Scientist: The target is a Trm112 family protein, with this sequence: MKRRLMDILACPIDKHYPLDLHVFEERDEIVEGLLVCSECGRWYPIMDEIPQLLPDDLREQRDELSWLTKWKANIPPQVLKEGKPFNLQLSR

The starting design is an 85-residue minibinder: SYIRRLRRFLSKTAKSKKAIEAMNRLMNKVENLSYEDGEEFARIILSWFKKYIKKLEAEGGLSEAQKQEKIKNFLETMEPIIRAQ

Folding the sequences together gives this model.
């Protein structure tokens, strides 16, 4: 994902702009990273250069929870605990 | 070009009147971006839409009308991700 795309991307759920960006790995583009909507608390992974800016029913929960675990040390604790639509602390 | 590839793929899959209208609204937004931004967003949408169509085709028991309604809804969900100008 190119950094300039942050100028045009809004949250798919509440249309909030801008999204908060956290970069985990970057070469020519952002390869791995995290987008967070500060309005609703939803998070969206950037996986292999592709931001997964999808509504809740289109999210791949199993794969994306594994992704959160992989990047746990780099992810804000609030996302790991209270992030939407799902997180690593399932019933708290 | 990813914009041309996206238009071609959407034209093969969106066949109901409402799905075609949703496709046209999405493509208008993509094509009104700068060339560089439009290409990048088209690459991303194409990735999402190909995955969604593959999942939709793997589902049993859907009529063509039901598939077209789901395609329309998907396209309508994608349009707002490009922020309002």
């Amino acid at each position: 994902m190119k950094r300039r795309l942050m100028d045009i991307l809004a949250c798919p759920i509440d249309k909030h702009y801008p999204l908060d960006l956290h970069v985990f790995e970057e070469r020519d583009e952002i390869v791995e990273g995290l987008l967070v909507c500060s309005e609703c608390g939803r998070w969206y992974p950037i996986m292999d250069e592709i931001p997964q800016l999808l509504p809740d029913d289109l999210r791949e929960q199993r794969d994306e929870l594994s992704w959160l675990t992989k990047w746990k040390a780099n992810i804000p604790p609030q996302v790991l605990k209270e992030g939407k639509p799902f997180n690593l602390q399932l019933s708290r | 070009s990813y914009i041309r590839r996206l238009r071609r793929f959407l034209s093969k899959t969106a066949k109901s009147k409402k799905a075609i209208e949703a496709m046209n609204r999405l493509m208008n937004k993509v094509e009104n971006l700068s060339y560089e931004d439009g290409e990048e967003f088209a690459r991303i949408i194409l990735s999402w839409f190909k995955k969604y169509i593959k999942k939709l085709e793997a589902e049993g028991g859907l009529s063509e009308a039901q598939k077209q309604e789901k395609i329309k809804n998907f396209l309508e969900t994608m349009e707002p991700i490009i922020r309002a100008q």

What is its site like?

Colleague: The target offers a helix bearing R4, L5 and I8, and loops bearing P12 and the largely hydrophobic stretch from I50 to P55. The binder meets them mainly with its third and fourth helices. All structures and outcomes here are model predictions, so experiments might show something different. Each step is compared with the template, the best design so far.

Scientist: Suppose the binder carries the replacement E36R. What happens to binding?

Colleague: Probably little change. The third-helix glutamate only grazes target R4. Arginine adds packing and a backbone hydrogen bond there but brings like charges together, so the effects may cancel. The template stays.

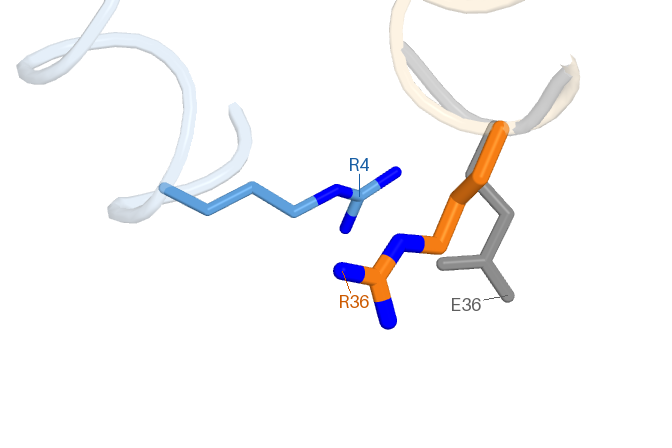
E36R beside target R4, with the old side chain gray, the new one orange and target residues blue. Dashes in these pictures mark polar contacts in a single prediction; only those that persist from model to model count as bonds in the text.

Scientist: Could W48K+I81M weaken the interaction?

Colleague: Yes, it likely weakens it greatly. Binder W48 lies against target P51, L53 and L54; lysine makes hydrogen bonds but keeps only the L54 packing. In the fourth helix, methionine loses target P12. Lost hydrophobic contact may be responsible, at either position.

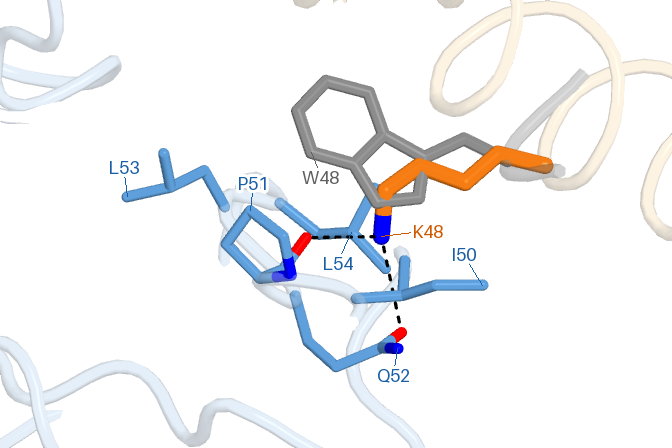
W48K with target I50, P51, Q52, L53 and L54.

Scientist: Does E36Q+K55N reduce binding?

Colleague: No, predicted binding holds, and the template stays. Glutamine still only brushes target R4. Asparagine gives up the salt bridge to target E60, but binder K51 takes it over, perhaps compensating.

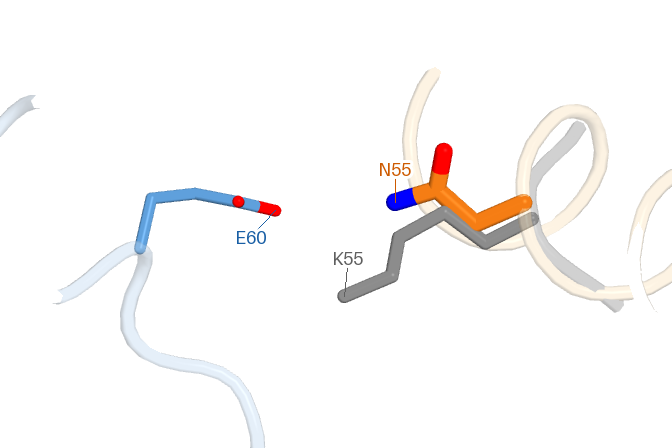
K55N near target E60.

Scientist: Assess whether I44V+F74Y damages binding.

Colleague: It shouldn't; binding looks stable, with no gain to carry forward. The smaller valine still reaches target I50 and P51, and tyrosine meets target L58 as phenylalanine does.

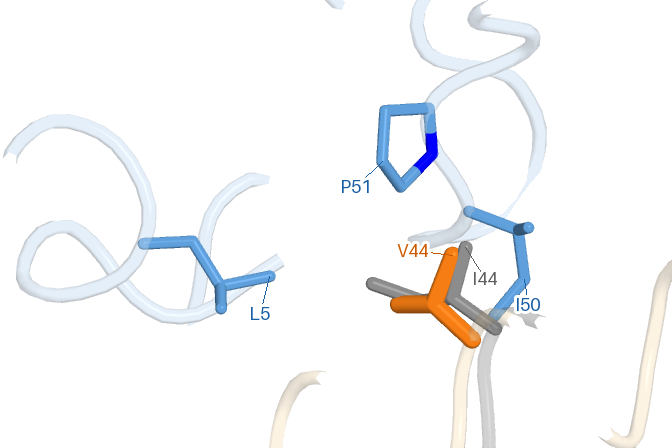
I44V with target L5, I50 and P51.

Scientist: Can I order E40W+W48E without worrying about losing binding?

Colleague: No, binding likely drops sharply. Tryptophan at 40 trades target K2 for M1 and P51, while glutamate at 48 loses target P51 and L53, putting a charge beside hydrophobic surface. Binder R43 also loses both salt bridges. Either replacement could be to blame.

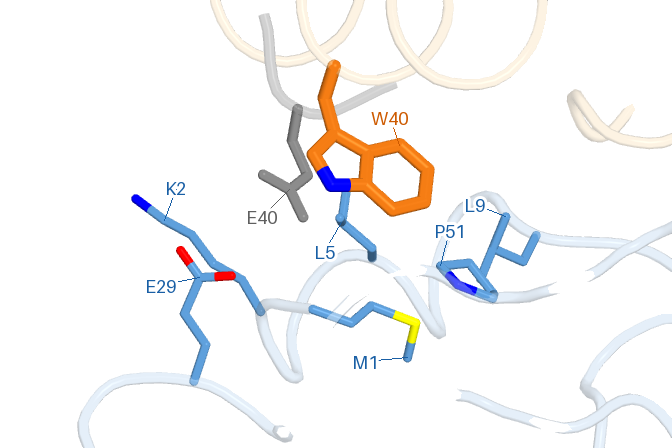
E40W with target M1, K2, L5, L9, E29 and P51.

Scientist: How should E40K+I82M rank against the template?

Colleague: Far below it in predicted binding. Lysine pairs with target E29, but sits near the positive target K2, and binder R43 loses its own bridge to E29. Binder loop residue 82 hardly meets the target either way, so I suspect the lysine, though the pair doesn't isolate it.

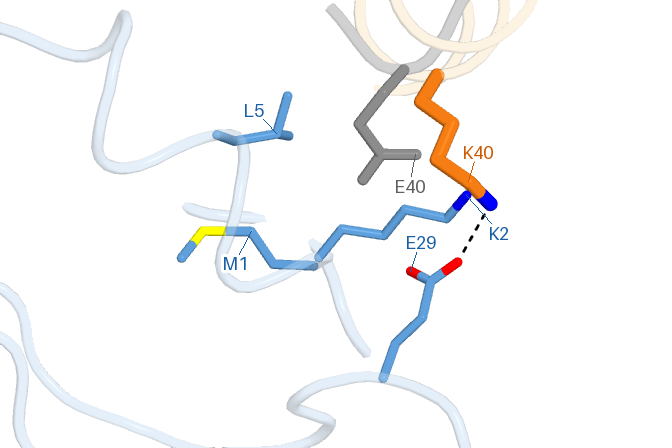
E40K with target M1, K2, L5 and E29.

Scientist: Suppose I introduce I81L. What happens?

Colleague: Binding probably weakens severely. Isoleucine contacts target P12 and L53 and makes a backbone hydrogen bond with A10. Leucine keeps only P12, and binder R83 loses its backbone bond to target I8. Isoleucine's shape may hold this stretch in position for backbone pairing.

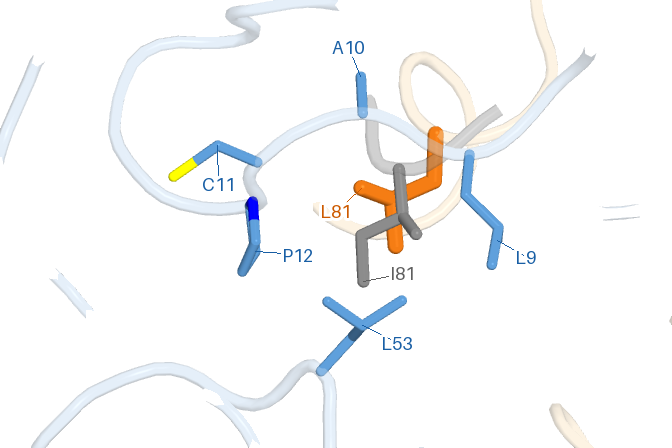
I81L with target L9, A10, C11, P12 and L53.

Scientist: Could D37N weaken the interaction?

Colleague: Unlikely; it should strengthen it. The salt bridge to target R4 becomes a hydrogen bond, with new packing against R4 and L5, and binder F41 reaches target I8. A closer fit along the target helix may outweigh the lost charge pairing. This becomes the template.

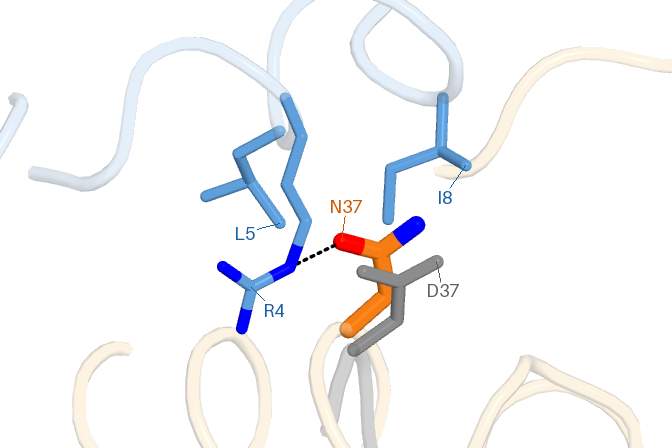
D37N with target R4, L5 and I8.

Scientist: Does R43K+K55L reduce binding?

Colleague: Yes, the predicted loss is large. Yet lysine at 43 keeps the bridge to target E29 and adds contacts with E49 and I50, while binder position 55 has little contact before or after. The contacts don't explain this one.

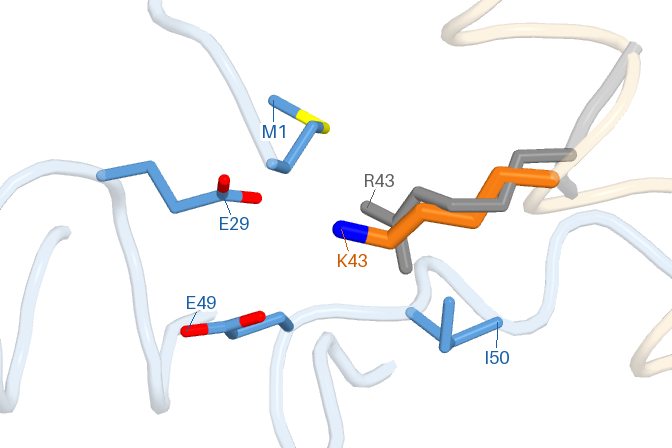
R43K with target M1, E29, E49 and I50.

Scientist: Assess whether I44W+I82M damages binding.

Colleague: It does; modelled binding suffers badly. Tryptophan reaches beyond target I50 and P51 to L5, L9 and L53, and methionine meets target I8. But binder F41 loses target L9, and binder W48 loses its hydrogen bond to target P51. The bulky ring may displace its neighbours.

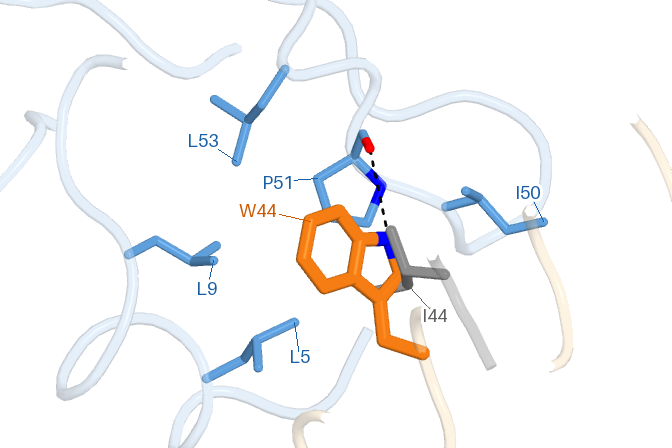
I44W with target L5, L9, I50, P51 and L53.

Scientist: Can I order F41W+I81K without risking binding?

Colleague: No, binding likely falls steeply. Tryptophan keeps target L9 but loses I8. Lysine hydrogen-bonds to target L53 instead of packing against it, and the backbone bond to target A10 disappears. That echoes I81L, although either replacement may contribute.

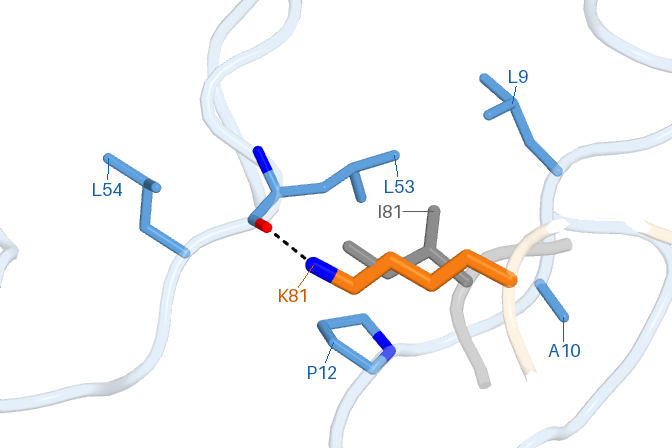
I81K with target L9, A10, P12, L53 and L54.

Scientist: Where should Y52F rank against the template?

Colleague: Level with it in predicted binding, so it isn't kept. Tyrosine rests on target L58, whereas phenylalanine finds no lasting partner, suggesting that this contact matters little here.

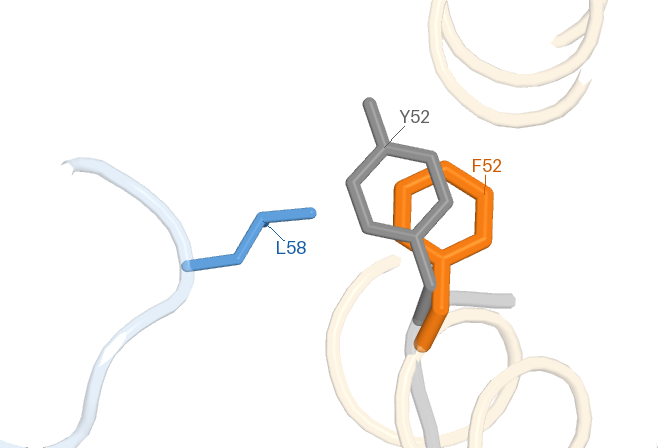
Y52F near target L58.

Scientist: Suppose E36D goes in. What happens?

Colleague: Probably little change at all. The shorter acid keeps both the charge and the contact with target R4, and the template stays.

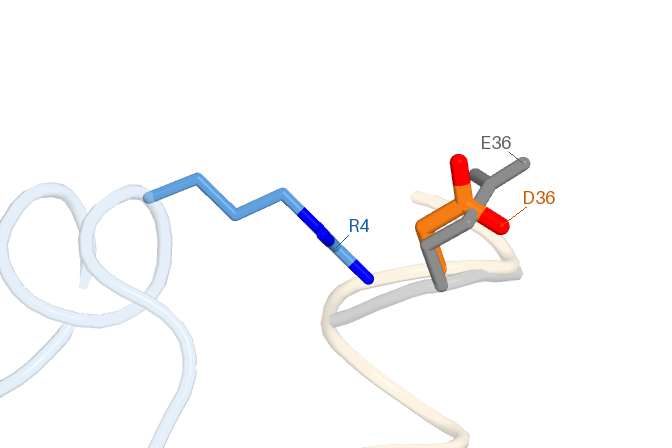
E36D beside target R4.

Scientist: Could E40R weaken the interaction?

Colleague: Yes, likely by a lot. Arginine keeps target L5 and turns an unfavourable pairing with target E29 into a salt bridge, but places positive charge beside target K2. Together with the lysine variant, this suggests that repulsion outweighs the bridge.

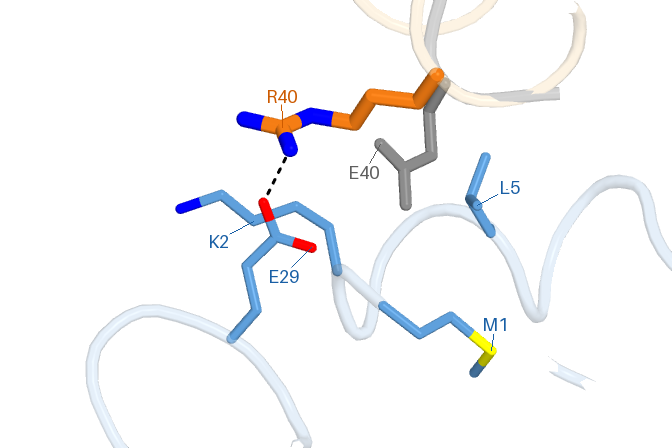
E40R with target M1, K2, L5 and E29.

Scientist: Does F41I+P80N reduce binding?

Colleague: No, it is predicted to increase it, and both enter the template. Binder position 41 shifts from target I8 and L9 to L5. In the fourth helix, asparagine keeps proline's contact with target K15 and adds packing and a hydrogen bond to the backbone of target P12. That bond may help, but neither replacement is seen alone.

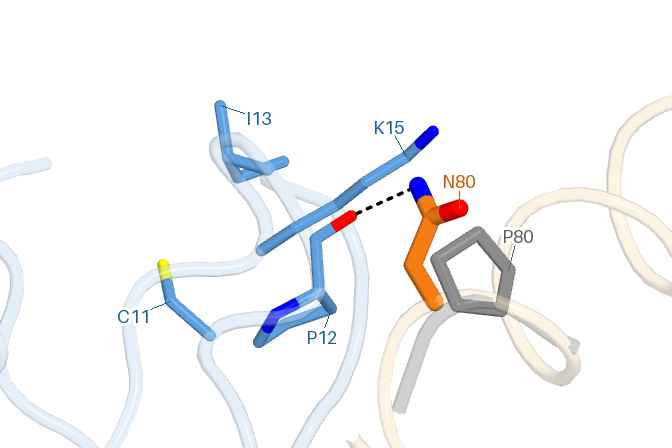
P80N with target C11, P12, I13 and K15.

Scientist: Assess whether N37D+W48N damages binding.

Colleague: It doesn't; computed binding improves, giving a new template. Aspartate restores the salt bridge to target R4. Asparagine at 48 covers less than tryptophan, but hydrogen-bonds to the backbone of target L53 as well as P51, and binder I41 gains target I8 and L9. Since N37D undoes an earlier gain, W48N seems the likelier contributor, though the surroundings differ now.

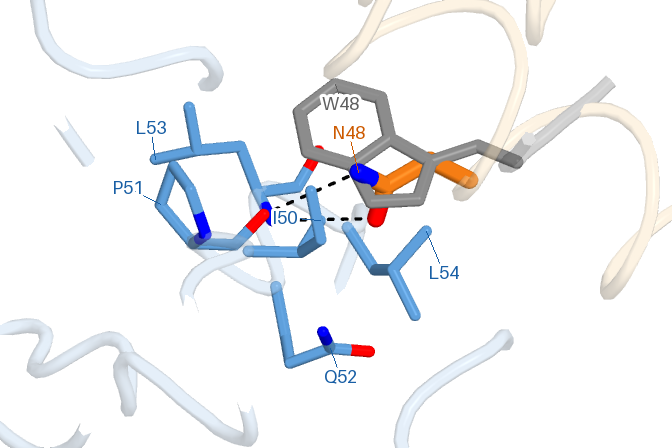
W48N with target I50, P51, Q52, L53 and L54.

Scientist: Can I order N48L+Y52F without worrying about binding?

Colleague: Yes, binding should improve, and this becomes the template. Leucine gives up asparagine's hydrogen bonds and nestles against target Q52, L53 and L54, while phenylalanine keeps target L58. Y52F alone is neutral on an earlier template, which points to leucine's compact hydrophobic fit.

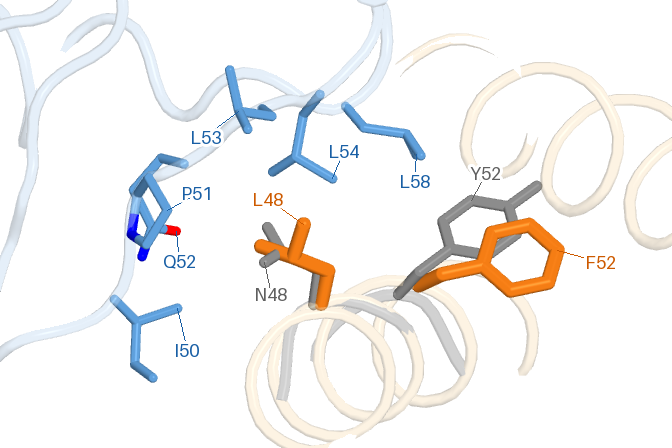
N48L+Y52F with target I50 through L54 and L58.

Scientist: How should D37L+E40H rank against the template?

Colleague: About level in predicted binding, so neither is kept. Leucine touches target R4 without the salt bridge and loses I8. Histidine keeps target K2 and L5 and, being mostly neutral, may ease repulsion from target E29 enough to compensate.

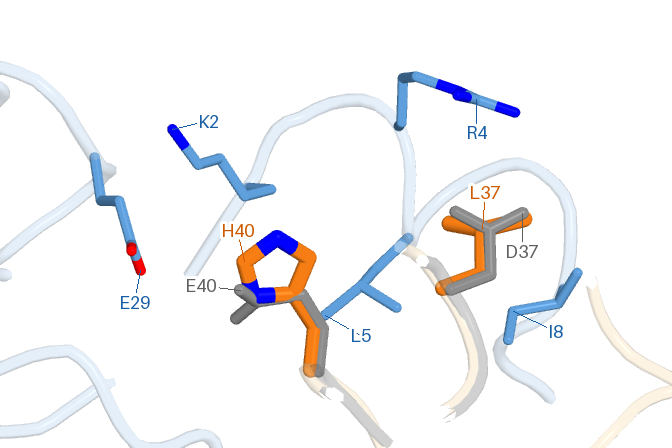
D37L+E40H with target K2, R4, L5, I8 and E29.

Scientist: Suppose I introduce S34D+K55M. What happens?

Colleague: Probably little change, and the template stays. Binder loop residue 34 only skims target R4 either way. Methionine keeps packing against target L58 but loses lysine's hydrogen bond there and its bridge to target E60, so those seem dispensable.

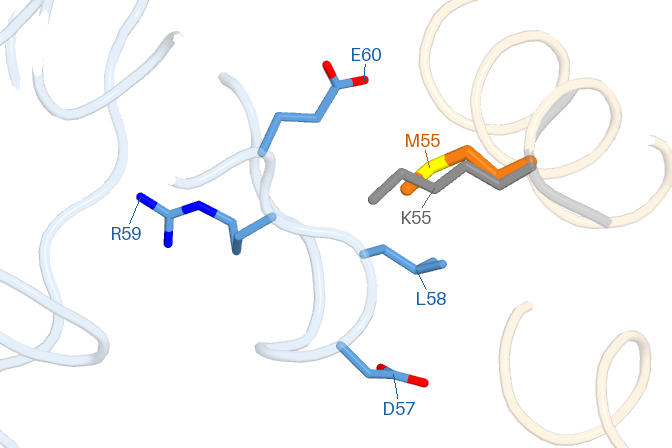
K55M with target D57, L58, R59 and E60.

Scientist: Which design is best overall?

Colleague: The one carrying F41I+W48L+Y52F+P80N, with position 37 back at aspartate. It is predicted to bind far better than the start, with a confidently modelled interface: SYIRRLRRFLSKTAKSKKAIEAMNRLMNKVENLSYEDGEEIARIILSLFKKFIKKLEAEGGLSEAQKQEKIKNFLETMENIIRAQ

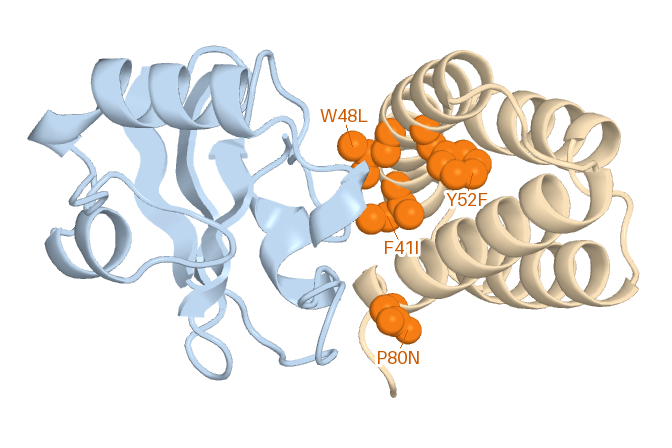
The final complex, with the target pale blue, the binder pale orange and side chains that differ from the start as orange spheres.

Scientist: So what does this target want from a binder?

Colleague: The predictions favour compact hydrophobic side chains on the third helix: isoleucine at 41 against target L5, I8 and L9, isoleucine or valine at 44 by target P51, and leucine at 48 against target L53 and L54. Further along, they favour binder N80, I81 and R83 hydrogen-bonding to the target backbone, and they retain binder R43 between target E29 and E49. Binder positions 34, 36 and 52 appear tolerant.

They disfavour positive charge at 40 and even a conservative replacement of I81. Less certainly, because the evidence comes from paired replacements, they disfavour bulk at 44 and charge at 48.